Substitutions in a minibinder against a Helicobacter PH domain-containing protein

The target was a PH domain-containing protein from Helicobacter, possibly a single domain of it.

Target sequence: MNGTKKKEIESWLDSLKIALLESDSQKAFEITQNLPFNTDFIETIQHNDNDMLEYLNIAKELITQTIHLLHENKNSTRMQLDKIRQTRLFFM

Starting binder sequence: MSEEEEERSEVRRLAREVLEAAGGEATLAEQLLEIISILVDLQDAALAIIDDSDLPEETKEEMKAEIRRLQRRHYRMARRLIRRLAQ

Co-folded model of the target and the binder:
Amino acid sequence: MNGTKKKEIESWLDSLKIALLESDSQKAFEITQNLPFNTDFIETIQHNDNDMLEYLNIAKELITQTIHLLHENKNSTRMQLDKIRQTRLFFM
Amino acid sequence: MSEEEEERSEVRRLAREVLEAAGGEATLAEQLLEIISILVDLQDAALAIIDDSDLPEETKEEMKAEIRRLQRRHYRMARRLIRRLAQ
């Protein structure tokens, strides 16, 4: 049931890892705000999915690293937040 | 060696067994809820960065309003996860 969703989450994690390795605070913030979770995923979460549990653990670590990166790059973060406000395409 | 330490260990072991029997669904929902909590922390960091900037006050309030809208969305997701955990 969740093979396509697992692939989507895996791709999202890979994108976030790359942004963090590049120290790109703007890209990392954008990726974290565009979660690959929707109402259907939340309502259909299966309880014995160890792969999904591992993906979620990795997600927690990467989002935590993003918090640290934002603090290190305050000026870049300010510019990205301002740009998001101007475009109104924030939730893509 | 205290009896309290041995009882605490037994309770911890039993709690692990009950959690394993309850299945991964509760664990997945709890993990998602924690992710939402961390995202709110990230958004709080963004709000602080905006407040500390030299931007005009009106611009700061507009940017903060967008971040607060994100927080409301994530609170709605958290409420759904809490309802699912109660089932």

All structures and effects on binding described here were computed, and none has been tested by experiment.

Step 1. The R69->K variant probably bound about as strongly as the starting design. R69, in the binder's third helix, had rested against F91 of the target, whereas the lysine made no lasting contact. The substitution kept the positive charge but removed the flat guanidinium group that can lie against an aromatic ring. That contact seemed to count for little, and the starting sequence remained the working design.

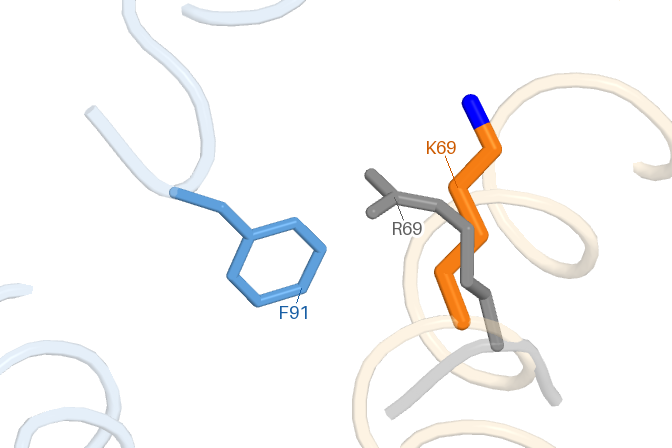
R69->K near target F91, with the old side chain in gray, the new one in orange and the target's residues in blue. The close-ups each come from a single predicted structure, whose polar contacts are dashed; the text counts only contacts that most of the models share.

Step 2. Probably, I35->M left the binder holding the target more tightly. In the binder's second helix, isoleucine had touched target L56 and K60. Methionine kept K60, gave up L56 and reached target L35, F37, A59 and I63, a largely nonpolar patch that a long, flexible side chain could plausibly fit well. Nearby, binder Q31 lost its hydrogen bond to target N57 but met L53, while binder L42 and Q43 gained packing against target I63 and Q33, respectively. M35 entered the working design.

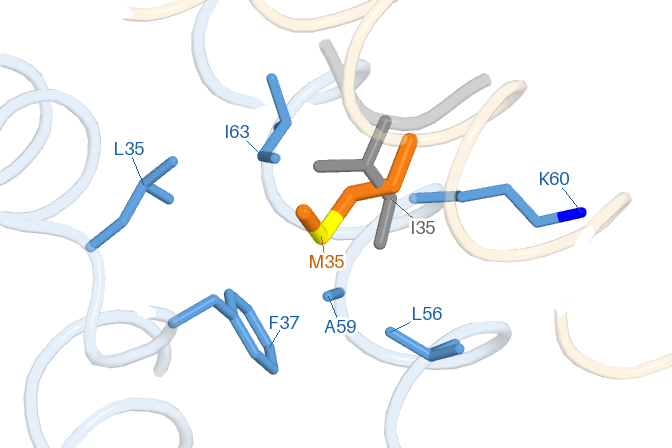
I35->M with target L35, F37, L56, A59, K60 and I63.

Step 3. As far as predicted binding went, M77->L was neutral. Methionine in the binder's third helix had lain against target F37 and I42, and leucine retained only I42. Elsewhere, binder R73 gained a hydrogen bond to the main chain of target Q33. Either this offset the loss or the F37 contact was worth little. The working design kept M77.

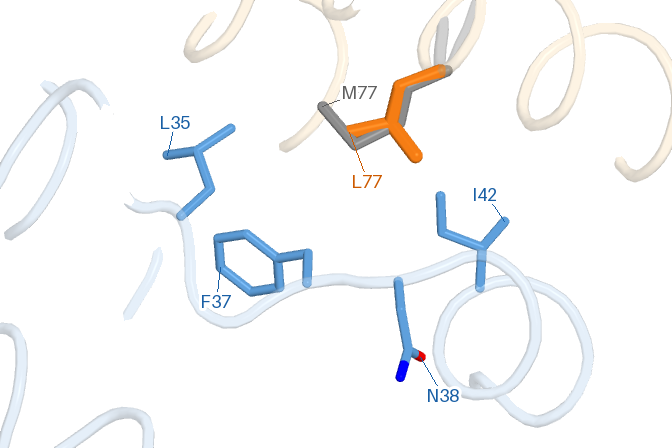
M77->L with target L35, F37, N38 and I42.

Step 4. The complex with the binder bearing M35->K + T59->H + H74->Y + L81->V was likely far looser than with the working design. The variant could not be placed reliably on the target, so its contacts were unknown. Beforehand, binder M35 had occupied the nonpolar patch and binder L81 had touched target I42. T59 and H74, in the third helix, had only grazed the target, the former at D82 and R85 and the latter at Q33 and L35. A charge in the patch was a plausible cause, but the substitutions were not separated, and all four were discarded.

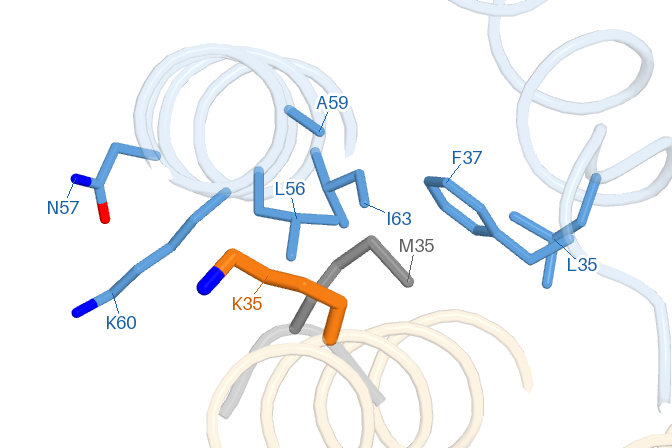
M35->K, one of the four substitutions, with target L35, F37, L56, A59, K60 and I63.

Step 5. In the presence of L39->K, predicted binding appeared diminished. Leucine in the binder's second helix had sat against target T32 and L35. Lysine kept both and added Q33, but with no evident partner for its charge it may have paid a price for shedding water. The binder also lost contacts from Q43 to target Q33 and from E66 to target F91, along with the hydrogen bond from R84 to the main chain of target E43. L39 was retained.

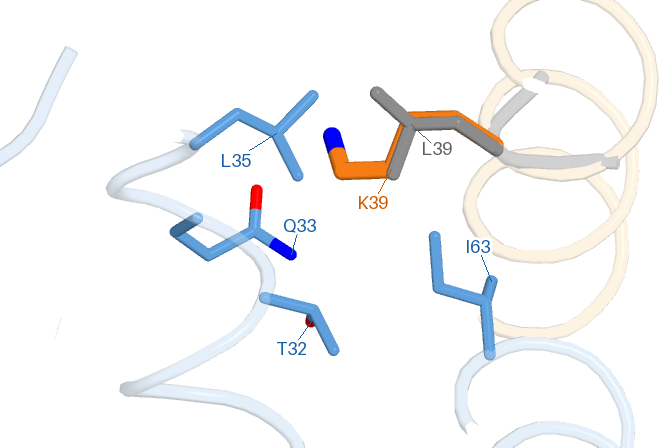
L39->K with target T32, Q33, L35 and I63.

Step 6. The D54->P variant probably bound as strongly as the working design. D54, in the loop after the binder's second helix, had formed a salt bridge with target R78, and proline simply leaned against the same arginine. Exposed salt bridges often contribute little, and loops accept proline more readily than helices do, which may explain the even exchange. The substitution was not adopted.

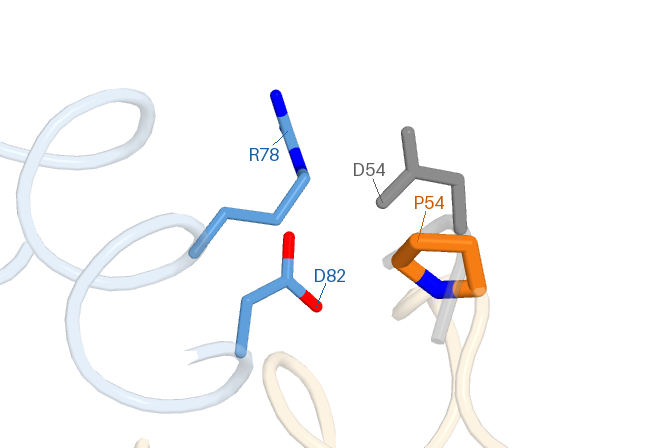
D54->P with target R78 and D82.

Step 7. Probably, M35->V left the binder holding the target about as tightly. Valine touched only target L56 and K60, giving up methionine's reach to L35, F37, A59 and I63, and binder Q31 lost its contact with target L53. Valine thus had the same neighbors as the original isoleucine, yet it matched the methionine that had outperformed isoleucine. The contacts did not explain this, so reach alone could not account for step 2. M35 stayed.

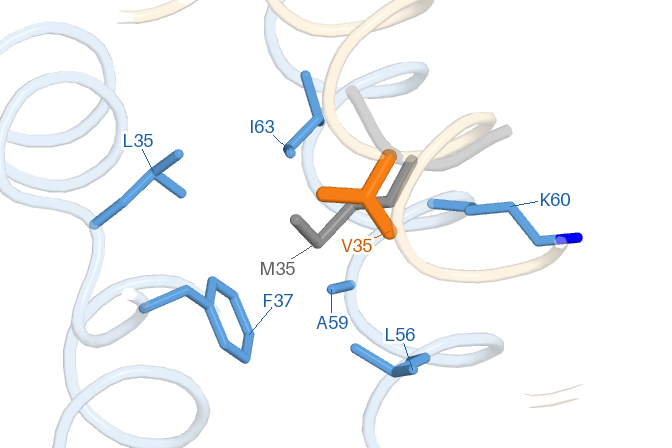
M35->V with target L35, F37, L56, A59, K60 and I63.

Step 8. For predicted binding, A46->P was strongly detrimental. Alanine in the binder's second helix had faced target F29. Proline kept that contact and added target L81, while binder A45 gained target H71 and binder L42 lost target L70. Proline lacks the amide hydrogen needed for helical hydrogen bonding, so it may have distorted the helix that carried much of the interface. It was rejected.

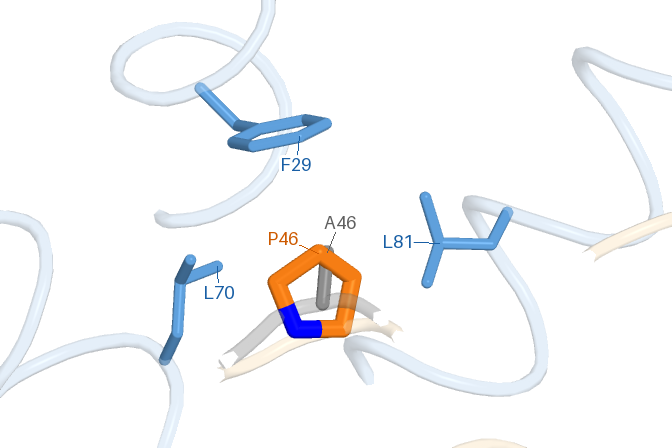
A46->P with target F29, L70 and L81.

Step 9. The complex formed with E34->R + M35->T + I50->V + M77->F was likely looser than with the working design. Binder E34 had formed a salt bridge with target K60, whereas arginine brought a like charge and scarcely met it. Threonine at binder position 35 retained only K60, and valine at 50 all but lost isoleucine's contact with target L81. Phenylalanine at 77 kept target F37 and I42 and added N38, while binder R84 lost its hydrogen bond to the main chain of target E43. The charge reversal and thinner packing were both plausible causes, but no single substitution could be blamed. None was kept.

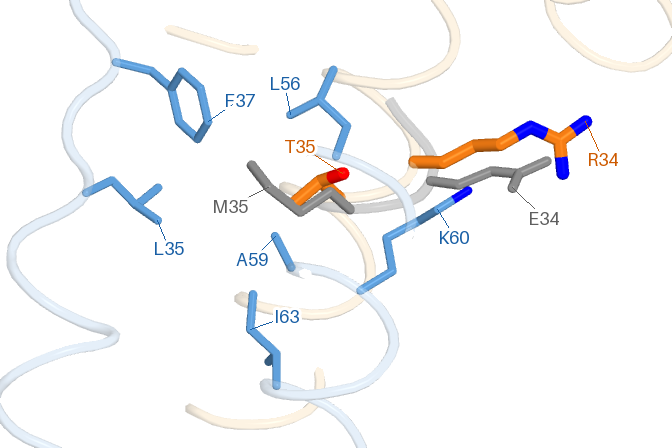
M35->T and E34->R with target L35, F37, L56, A59, K60 and I63.

Step 10. With A46->Q, predicted binding appeared enhanced. Glutamine preserved alanine's contact with target F29 and added a hydrogen bond to target Q26. Unlike proline, it suits a helix, and its amide could reach a polar partner beyond the aromatic ring, which may have been its advantage. The surroundings also adjusted: binder I67 met target F29 and binder H74 met target L35, while binder I49 and L55 left target R78 and binder E62 lost its salt bridge with target R85. Q46 joined M35 in the working design.

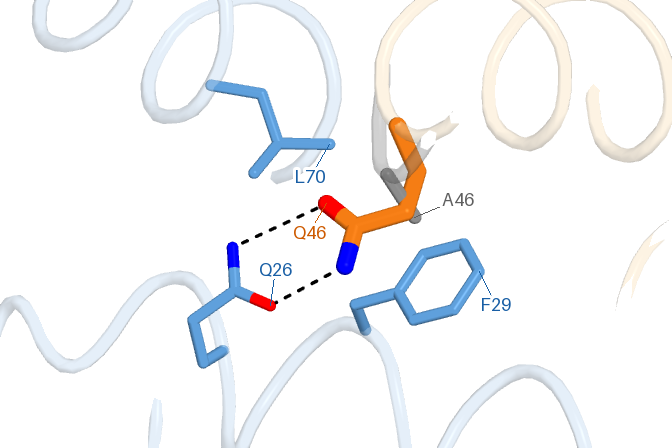
A46->Q with target Q26, F29 and L70, the old binder laid onto the new pose.

Step 11. The L32->K variant probably bound much less strongly. Leucine in the binder's second helix had nestled against target I42 and L56. In the variant, the binder adopted a different pose, with the lysine touching and hydrogen bonding to target Q33 instead. In this sequence, exchanging a nonpolar contact for a charge seemed to unsettle the original arrangement without offering an equally good one. The working design was unchanged.

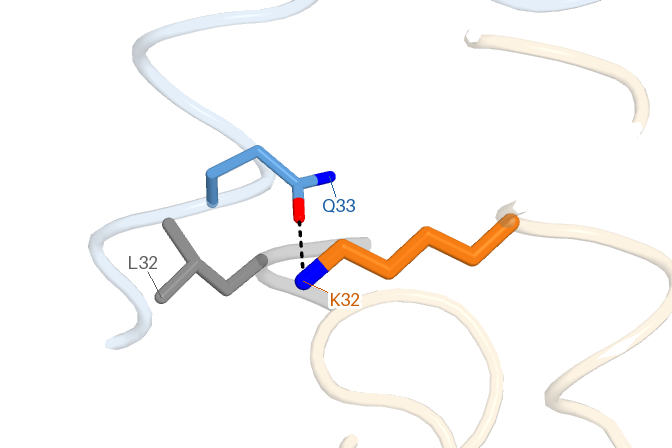
L32->K with target Q33, the old binder laid onto the new pose.

Step 12. Probably, L32->K + S37->I + A48->S + E66->R left the binder holding the target more tightly. This time the pose shifted, and K32, in place of the leucine against target I42 and L56, lay along target I42, E43 and I45 and hydrogen bonded to their main chain. These residues lie where a target helix runs into a loop, and free carbonyl groups at such a site can accommodate a lysine's charge.

None of the other three original residues had held a steady contact, and I37 still made none. S48, in the binder's second helix, hydrogen bonded to target K74. R66, in the third, hydrogen bonded to target N34 and the main chain of Q33, although it approached the like charge of target R88. With the shift, binder L28 traded target M52, L53 and L56 for H47, binder M35 gained target L56, and binder L39 gained target F37. Since K32 alone had fared so poorly, its effect apparently depended on its companions, and the credit belonged to the combination. All four were carried forward.

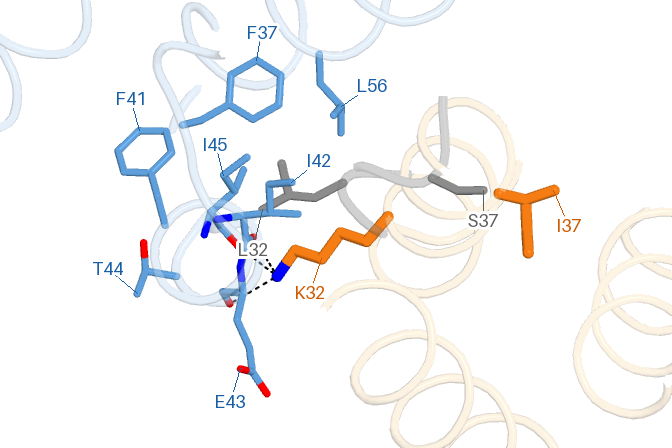
L32->K and S37->I, two of the four substitutions, with target F37, F41, I42, E43, T44, I45 and L56.

Step 13. In terms of predicted binding, M77->L was neutral in this background too. In the shifted pose, the binder's methionine lay against target T39, I42 and E43, and leucine met the same residues. As in step 3, either medium-sized nonpolar side chain seemed adequate. M77 was left in place.

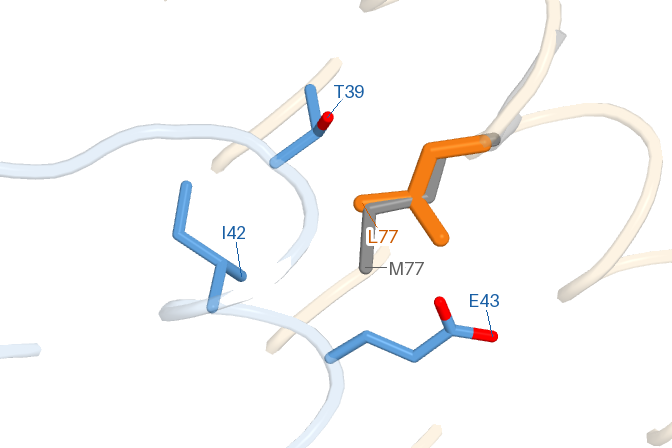
M77->L with target T39, I42 and E43.

Step 14. The complex with the binder bearing I49->V was likely no different in strength from that with the working design. Near the end of the binder's second helix, both side chains touched target F29, L70 and T77, and in the variant binder A45 also met L70. The smaller valine apparently covered this surface well enough, but it offered no gain, and I49 remained.

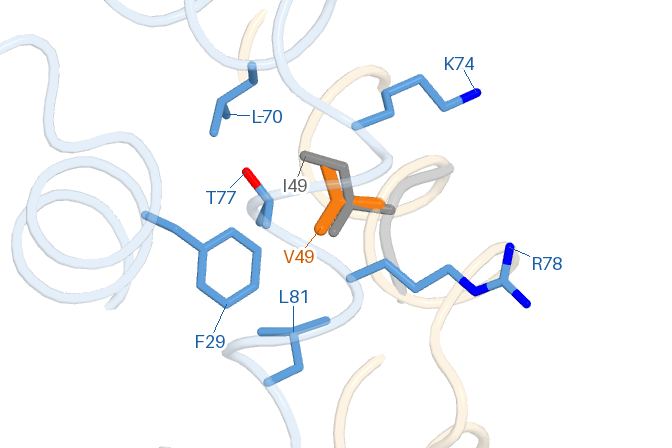
I49->V with target F29, L70, K74, T77, R78 and L81.

Step 15. In the presence of R80->Y, predicted binding appeared unaffected. Arginine in the binder's third helix had formed a salt bridge with target E43. Tyrosine found no stable partner, and binder M77 lost its contact with target I42. The bridge seemed dispensable, perhaps because binder R84 also paired with E43 in the working design. R80 was kept.

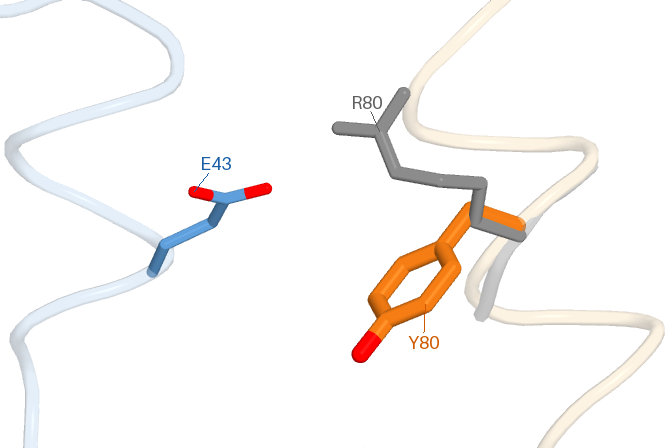
R80->Y with target E43.

Step 16. The L55->Y variant probably bound about as strongly as the working design. From the binder's loop, leucine and tyrosine each rested on target L81. The larger ring and its hydroxyl found no additional partner, which was consistent with the unchanged outcome. The substitution was set aside.

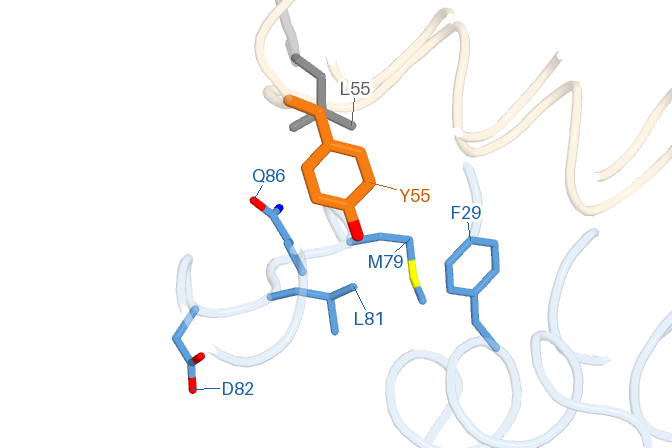
L55->Y with target F29, M79, L81, D82 and Q86.

Step 17. Probably, R66->E left the binder holding the target just as tightly. Restoring the binder's original glutamate removed the hydrogen bonds to target N34 and the main chain of Q33 and left no persistent contact. It also removed the positive charge near target R88, so the two effects may have canceled. R66 was therefore unlikely to have been essential to the gain in step 12, although it stayed in the working design.

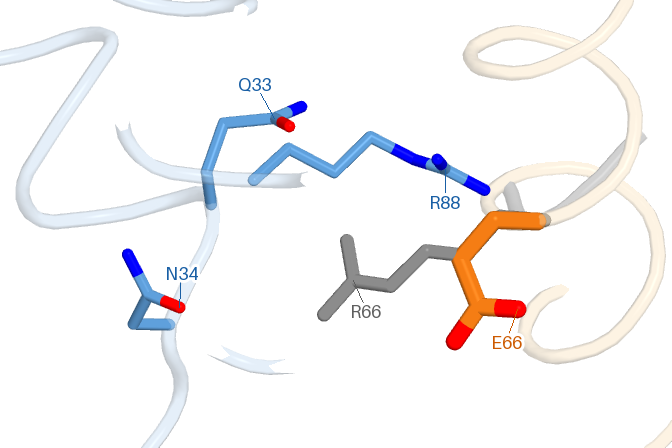
R66->E with target Q33, N34 and R88.

The best design overall was the one reached in step 12, carrying L32->K + I35->M + S37->I + A46->Q + A48->S + E66->R. Its interface was modeled with confidence, and it was predicted to bind far better than the starting design.

Final binder sequence: MSEEEEERSEVRRLAREVLEAAGGEATLAEQKLEMIIILVDLQDAQLSIIDDSDLPEETKEEMKARIRRLQRRHYRMARRLIRRLAQ

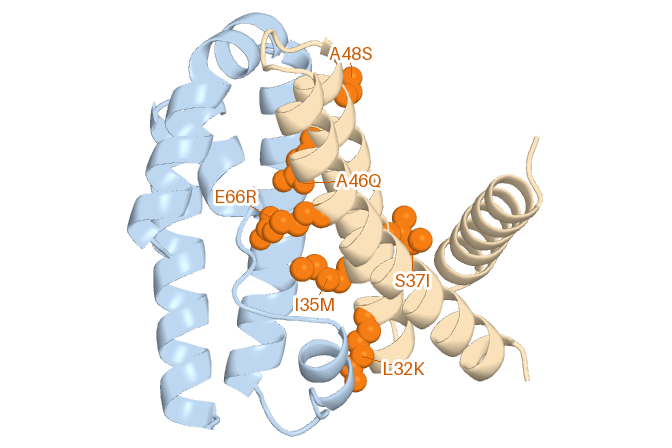
The whole final complex, with the target in pale blue, the binder in pale orange and the side chains that differ from the start as orange spheres.

For this target, the predictions favored an intact second helix presenting nonpolar side chains along the interface. Binder M35, I38, L39 and L42 together covered target L35, F37, L56, A59, I63 and I67, while I49 met target F29, L70 and T77. Methionine or valine served at binder position 35, leucine at 39, and isoleucine or valine at 49. In the third helix, methionine or leucine at 77 suited the surface around target I42.

Polar side chains were favored where they found partners. Glutamine at binder position 46 lay against target F29 and, in the final pose, hydrogen bonded to target T32. Lysine at 32 engaged the main chain of target I42, E43 and I45, but was favored only in combination with other substitutions. Binder E34 paired with target K60, and binder S48 and D52 with target K74, although their individual contributions were not isolated. Binder positions 54, 55, 66, 69 and 80 each tolerated the replacement tried.

The predictions disfavored proline at binder position 46, lysine at 39, and lysine at 32 on its own. With less certainty, because these substitutions were tried only in groups, they also argued against a charged or polar side chain at 35 and a positive charge at 34 facing target K60.